The target is a 4'-phosphopantetheinyl transferase domain-containing protein from Streptomyces sp. CdTB01.

Target sequence: MAARRALRGLLAARFPEAQDADVVYSQHGRPALAGRPDIGISVSHEGDAVAACAALGHAVGLDVQHPPPSVTDSLLRRCARGRAEALRRLPERLRAREFAWLWTVQEACVKAAGTGLAGRPWAIDVPLPALRGTWGPHHWVTLRGRTTVPLSVAYTPLPDRPRVPEST

Its site spans helices, strands and loops, mixing aromatic and aliphatic residues (Y25, L75, W103, L117, W122) with charged ones (R78, E107, K111). The binder is a nanobody, with antigen-binding loops CDR1 to CDR3.

Starting sequence: QVKLQESGGGLVQPGGSLRLSCASSVPVVMFDRVGWYRQAPGKQRELVAGIRRFGRAFYADSVKGRFTISRDDAKNTVFLQMNSLTTEDTAVYYCNAGLKYQIPEYDYWGQGTQVTVSS

Structure prediction before any mutation:
């Protein structure tokens, strides 16, 4: 899988002692590195777009999303809530693109939290234009200007960092 | 807890139509995919139809042209319109939904609704 290959390349470059660690899955399907719970990882793919991230000492989430072909009013009300009117005023193509940025932030945050739908991504407020911000203990940032497909990352320091000997 | 509740099953004559509904306790847009599976007595559960978050539907070959899946995000409901039914369509129909970042074993399932096609 291309996303796994991207993750392995990132690990080889930035965390070589972890490059061969098995990828395991938590209760909510969030990936983790066996033996290295101190390195947060996330992967995302959508169509031909693939991305991965890793961060020492942080839980992370990452999401990539091609703009949908159209964005209905009910979708805006469900997912963009207090920002729906601002999105509605944009031309349709720009609306879909800005919605995709907003959605990648919401998804990245819930992935970093590891809560699945209990995190209620539709309820996370994302100011427009989506650049950077916070949601609870999570920081989020869009890679606007860095990628052609909307891609966002969220992260938070891990609570009570697990004791993992680096020399093992 | 995420709940999926099916309705609309029943007894129908061959050539008839039924419309199944699946009500979700969370916005349907949250799922990367939602759809329908069915299981006839003594057979494996099989995909019938599904729809992606942003509108792409897909169907099993055995139902193409006869069944139509749709979603109503305002009502948090997924529908399966079943036309030109035959006795081969007799099964329990299950609503299914999955998240983009989860493996299939974490999918959500409804309890099922019986569809019986007989003369």
């Amino acid at each position: 899988m291309a996303a796994r290959r991207a993750l392995r390349g990132l690990l080889a470059a930035r965390f070589p002692e972890a490059q061969d660690a098995d990828v395991v899955y938590s209760q909510h399907g969030r990936p983790a590195l066996a033996g290295r719970p101190d390195i947060g990882i996330s992967v995302s793919h959508e169509g031909d777009a693939v991305a991965a991230c890793a961060a020492l000492g942080h839980a992370v989430g990452l999401d990539v999303q091609h703009p949908p072909p159209s964005v209905t009013d009910s979708l805006l009300r469900r997912c963009a809530r207090g920002r729906a009117e601002a999105l509605r005023r944009l031309p349709e193509r720009l609306r879909a693109r800005e919605f995709a940025w907003l959605w990648t932030v919401q998804e990245a945050c819930v992935k970093a939290a590891g809560t699945g739908l209990a995190g209620r991504p539709w309820a996370i407020d994302v100011p427009l234009p989506a650049l950077r911000g916070t949601w609870g203990p999570h920081h989020w940032v869009t890679l606007r200007g860095r990628t052609t497909v909307p891609l966002s990352v969220a992260y938070t320091p891990l609570p009570d960092r697990p004791r993992v000997p680096e020399s093992t | 807890q995420v709940k999926l509740q099916e309705s609309g099953g029943g007894l129908v004559q061959p050539g008839g139509s039924l419309r199944l509904s699946c009500a979700s306790s969370v916005p349907v847009v949250m799922f990367d995919r939602v759809g329908w599976y069915r299981q006839a007595p003594g057979k494996q559960r099989e995909l019938v139809a599904g729809i992606r978050r942003f509108g792409r539907a897909f169907y099993a070959d055995s139902v193409k042209g006869r069944f139509t899946i749709s979603r109503d995000d305002a009502k948090n409901t997924v529908f399966l319109q079943m036309n030109s039914l035959t006795t081969e369509d007799t099964a329990v129909y299950y609503c299914n939904a999955g998240l983009k970042y989860q493996i299939p074993e974490y999918d959500y399932w409804g309890q099922g609704t019986q569809v019986t096609v007989s003369s």

Both chains are numbered sequentially, without an antibody scheme. All structures and binding effects here are computed, not measured. Each variant is compared with the parent, the best design so far. That is initially the starting nanobody, which cannot be placed reliably on the target.

Q: What does R53K+L99F do?

A: It is predicted to weaken binding. CDR2 keeps a positive charge and CDR3 gains an aromatic ring, but there is no dependable pose to explain the result.

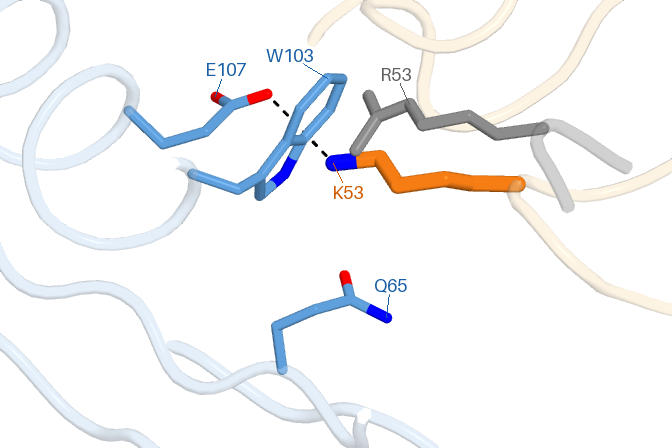
R53K near target Q65, W103 and E107, with the old side chain gray, the new one orange and target residues blue. Each close-up shows one of several predicted models, with close polar atoms joined by dashes; the discussion ignores those that don't recur across predictions.

Q: What about K100V, in CDR3?

A: This too is predicted to weaken binding. A long, charged side chain becomes short and nonpolar, and the nanobody's placement stays uncertain.

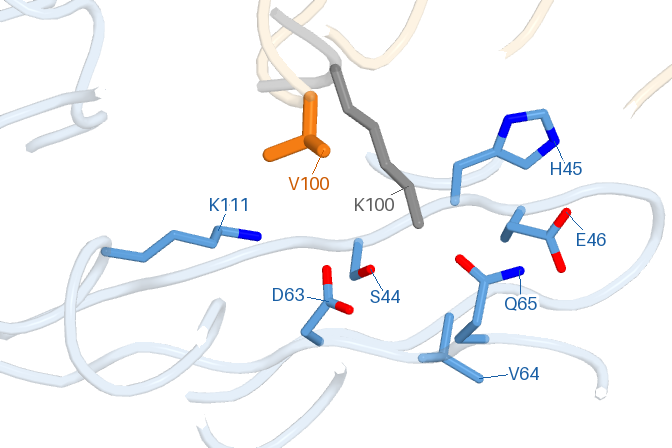
K100V near target S44, D63 and K111.

Q: How does F54Y+K100R fare?

A: Binding is predicted to weaken. CDR2 gains a hydroxyl and CDR3 keeps its charge, yet no trustworthy pose emerges.

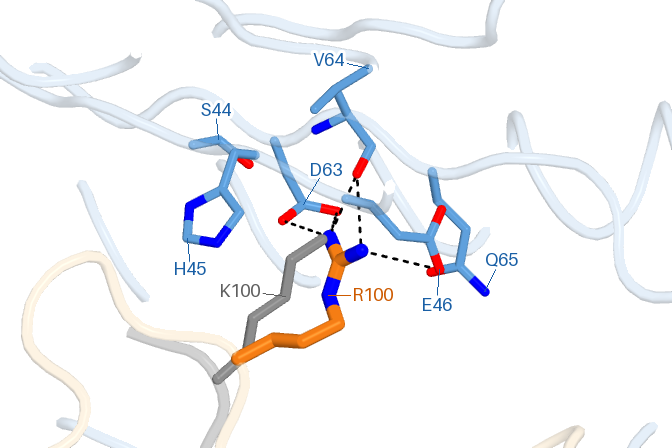
K100R near target H45, E46 and D63.

Q: And P27L+K100Y?

A: The pair is predicted to weaken binding. CDR1 loses a rigid proline and CDR3 trades charge for a ring, with contacts still unresolved.

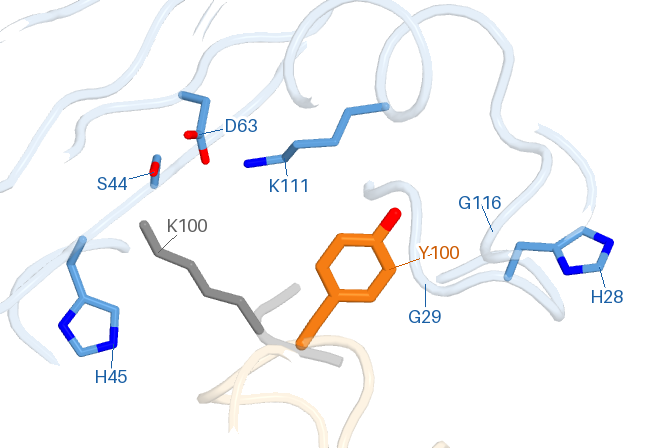
K100Y near target H28, D63 and K111.

Q: What follows from R53Y+F54Y?

A: Adjacent tyrosines in CDR2 are predicted to weaken binding. They remove a charge and add aromatic surface, but the placement is too doubtful to interpret.

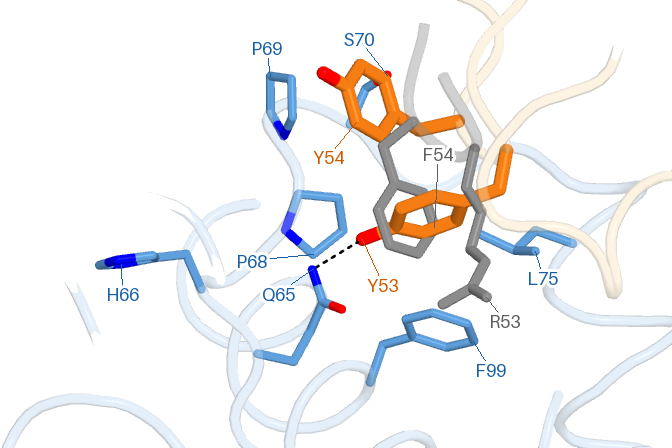
R53Y+F54Y near target Q65, P68 and F99.

Q: What happens with F54N+L99Q?

A: Again, binding is predicted to weaken. Polar amides replace hydrophobic side chains in CDR2 and CDR3 without settling the pose. The starting design remains the parent.

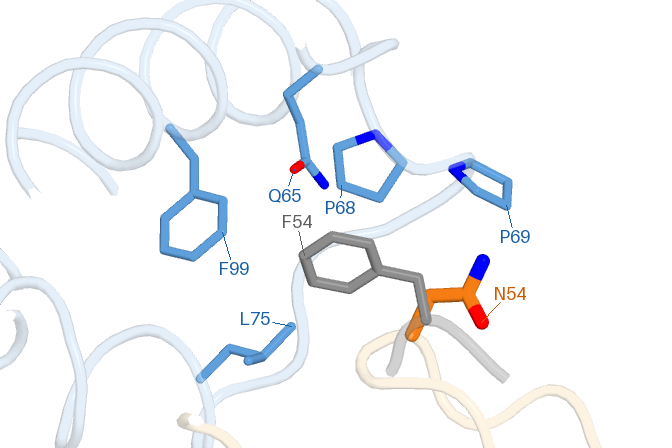
F54N near target P68, L75 and F99.

Q: What does I103L+Y106F do in CDR3?

A: It is predicted to strengthen binding and becomes the parent. A credible pose now appears, with binder L103 against target Y25 and binder F106 along target Y25, S26, Q27 and G29. Shifting a branch and removing a hydroxyl may improve the fit around that tyrosine, though neither change is tested alone.

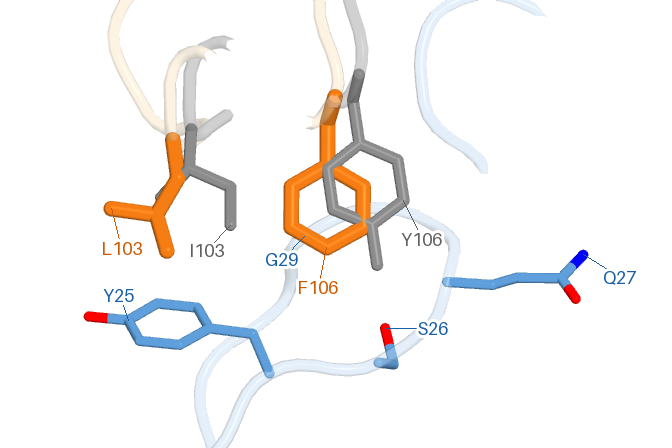
I103L+Y106F near target Y25, S26, Q27 and G29.

Q: How about F54V+Q102D?

A: This variant is predicted to weaken binding sharply, and its pose becomes unreliable. In the parent, F54 rests against target Q65, P68 and L75, while binder Q102 hydrogen-bonds to the backbone of target H28. Valine may be too small for the first role, and the shorter, negative aspartate ill-suited to the second.

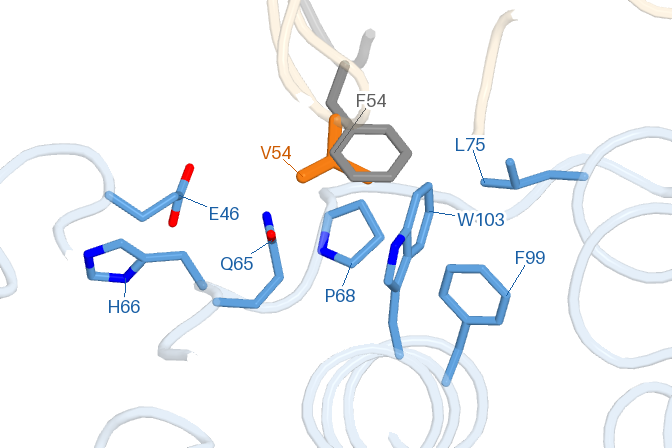
F54V near target Q65, P68 and L75.

Q: What does R53I do alone?

A: It is predicted to weaken binding. The parent's R53 lies against target W103, whereas the variant has no dependable placement. A long, positive side chain may suit that ring better than a branched hydrocarbon does.

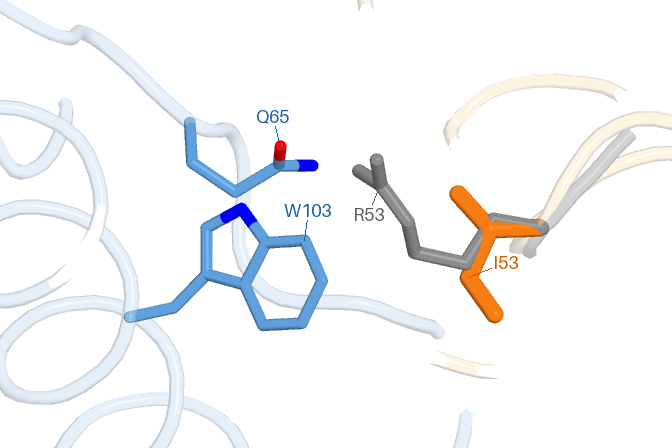
R53I near target Q65 and W103.

Q: And L103M?

A: Predicted binding is about the same, so L103 stays. Both side chains touch target Y25, suggesting some latitude in hydrophobic shape. Elsewhere, binder P27 loses contact with target R78.

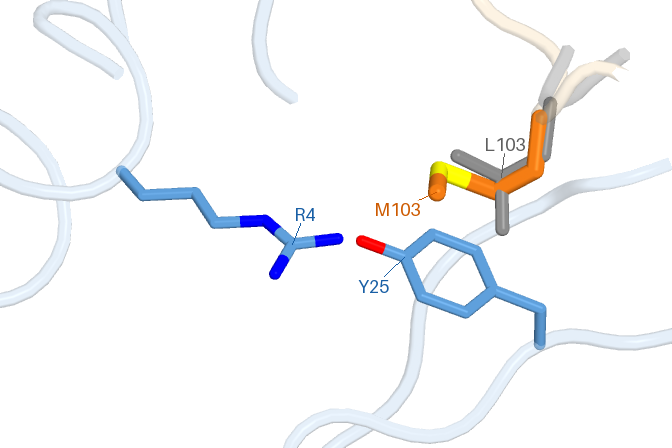
L103M near target R4 and Y25.

Q: What comes of L99R, in CDR3?

A: It is predicted to strengthen binding greatly and is carried forward. Arginine keeps leucine's contact with target L117 and adds a salt bridge to target E107. Its hydrocarbon stem and charged tip plausibly suit a spot where a nonpolar residue adjoins an acid.

Neighbouring bonds also rearrange. Binder Y101 gains hydrogen bonds to target S44 and D63. Binder K100 exchanges its salt bridge with target D63 and its bond to the target V64 backbone for a bond to the target H45 backbone, and binder Q102 loses its bond to target H28.

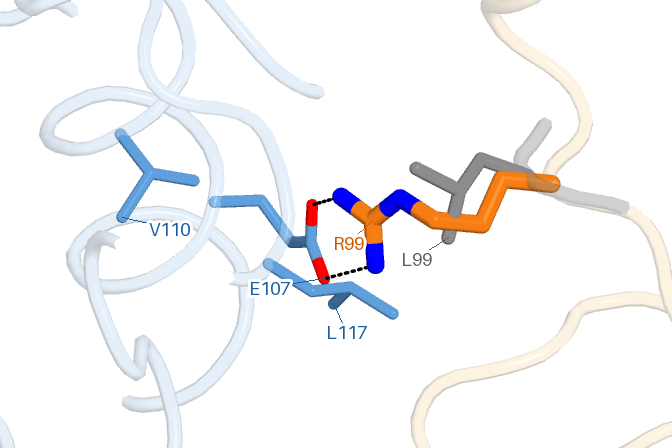
L99R near target E107, V110 and L117.

Q: What does R99D do?

A: Reversing the charge is predicted to weaken binding, so R99 stays. Aspartate keeps neither the bridge to target E107 nor the contact with target L117, and the two acids may repel. The pose shifts: binder R53 pairs with E107 instead and binder F54 reaches target F99 and W103, but CDR1 loses contacts with target L75, W103 and W122.

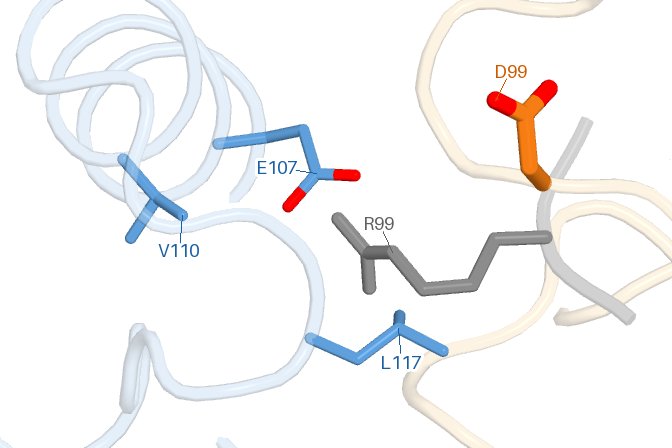
R99D near target E107, V110 and L117.

Q: How does R53K+P104L fare?

A: The pair is predicted to strengthen binding greatly, giving a new parent. Lysine touches target W103 as arginine does. In CDR3, proline has no persistent contact, while leucine reaches target Y25. Binder Y101 now meets target G29, and binder Q102 meets target P31 and hydrogen-bonds to target S42, although binder V2 and F31 leave target L117.

Added nonpolar contact and a freer loop backbone could explain the gain, but the changes are not separated. R53K also belongs to an earlier losing pair, so lysine cannot be assumed helpful by itself.

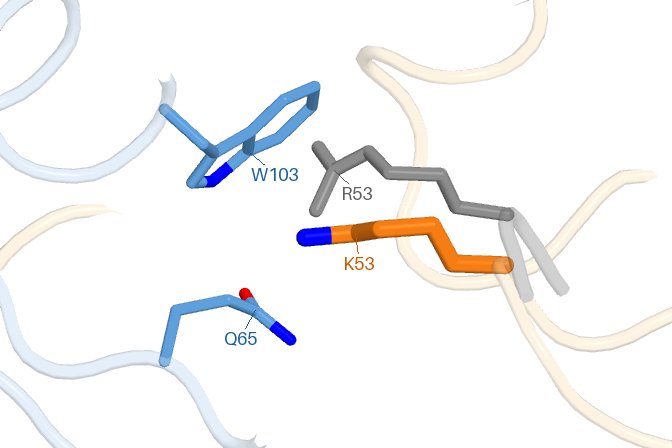
R53K near target Q65 and W103.

Q: What about F106Y+Y108W, in CDR3?

A: Predicted binding is essentially unchanged, and the parent stays. Either ring at binder position 106 only grazes target H28 and G29, and neither residue at 108 holds a contact, which may explain the tolerance. Binder Y101 loses its contact with target G29.

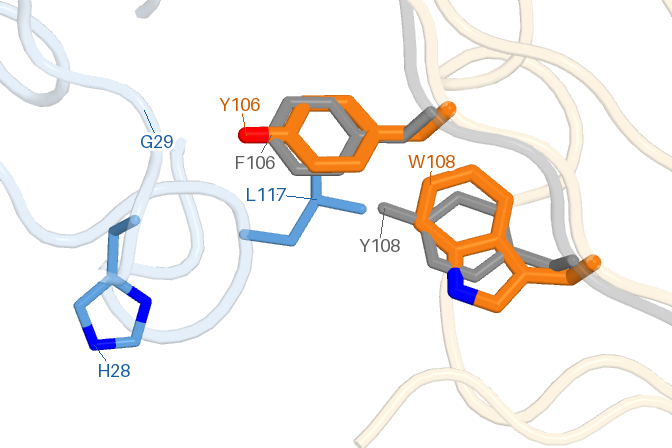
F106Y+Y108W near target H28, G29 and L117.

Q: What happens with P27Y+F106W?

A: Binding is predicted to weaken markedly. In CDR1, tyrosine keeps proline's contacts with target R78 and W122 and adds a hydrogen bond to R78, while binder W106 merely brushes target G29. However, binder V26 and M30 lose target W122 and W103 respectively, and framework N76 loses its hydrogen bond to target R78. The larger rings may unsettle their neighbours.

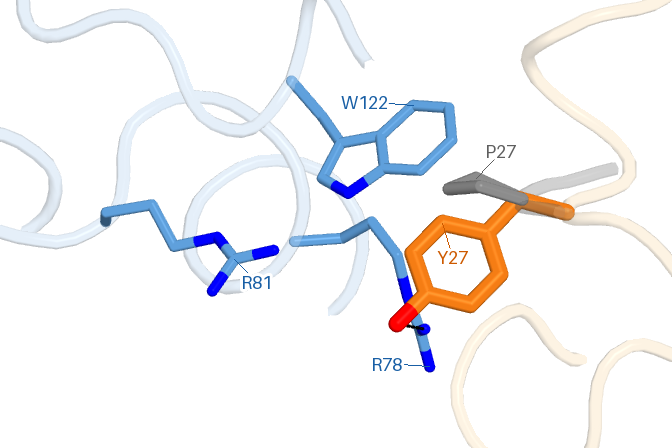
P27Y near target R78, R81 and W122.

Q: And V29Y+M30W, in CDR1?

A: These changes are predicted to weaken binding substantially. Tyrosine retains valine's contacts with target L75 and W103 and adds R78 and C79. Tryptophan keeps methionine's contacts with target L117 and P121 and reaches E107, but gives up W103 and W122. Binder P27 also leaves target R78. This surface probably fits the smaller side chains better.

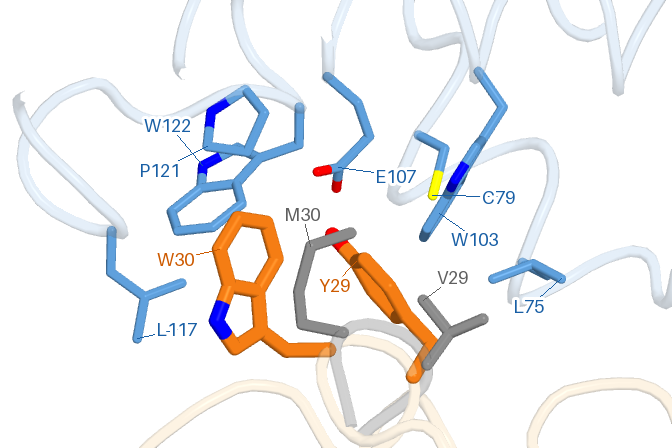
V29Y+M30W near target L75, W103, L117 and W122.

Q: What does V26W+R99N do?

A: It is predicted to weaken binding severely, so the parent stands. Binder position 26, in CDR1, moves from target W122 to L117 and A118. Asparagine at 99 still touches target L117 but, being neutral, cannot form the salt bridge to target E107. Binder M30 and K53 both lose target W103, although binder F54 gains it. Either change could be responsible.

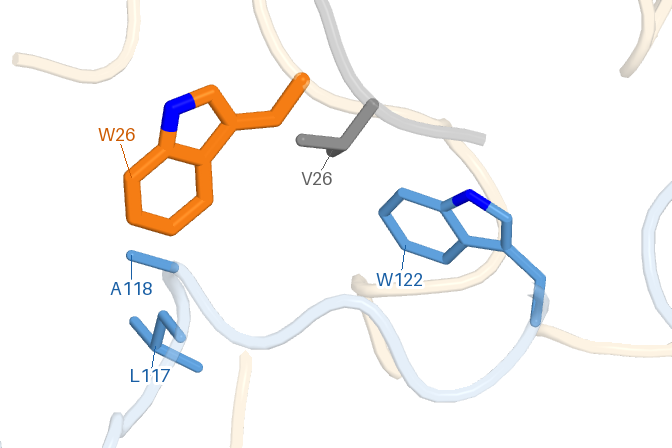
V26W near target L117, A118 and W122.

The best design overall is R53K+L99R+I103L+P104L+Y106F, predicted to bind far more strongly than the start.

Final sequence: QVKLQESGGGLVQPGGSLRLSCASSVPVVMFDRVGWYRQAPGKQRELVAGIRKFGRAFYADSVKGRFTISRDDAKNTVFLQMNSLTTEDTAVYYCNAGRKYQLLEFDYWGQGTQVTVSS

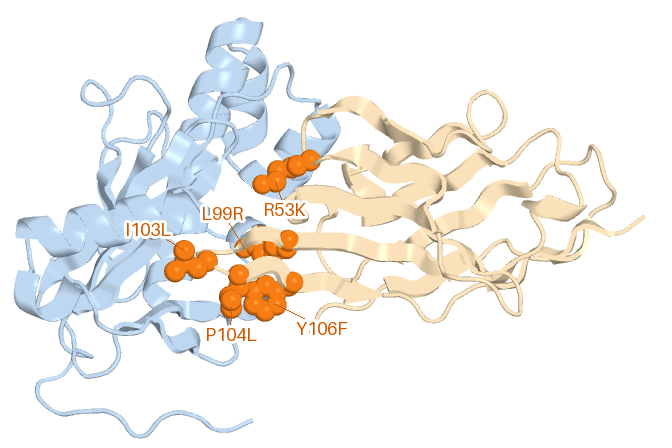
The whole final complex, with the target pale blue, the binder pale orange and side chains that differ from the start as orange spheres.

Against this target, the predictions most clearly favor arginine at binder position 99, where it pairs with target E107 while lying against L117. They also favor nonpolar side chains at 103 (leucine or methionine) and 104 (leucine) around target Y25, though those gains come from paired changes. Binder Y101 and Q102 meet target K111, and Q102 hydrogen-bonds to target S42 and the V43 backbone.

In CDR2, the preference is for a long, positive residue at 53 beside target W103, and phenylalanine at 54 against target Q65, P68 and F99. In CDR1, the modestly sized, nonpolar V26, P27, V29 and M30 cover the patch around target L75, W103 and W122, while framework D73, A74 and N76 hydrogen-bond to target R78. The predictions argue against bulky aromatics at those CDR1 positions, isoleucine at 53, shrinking 54 while making 102 acidic, and giving up the positive charge at 99.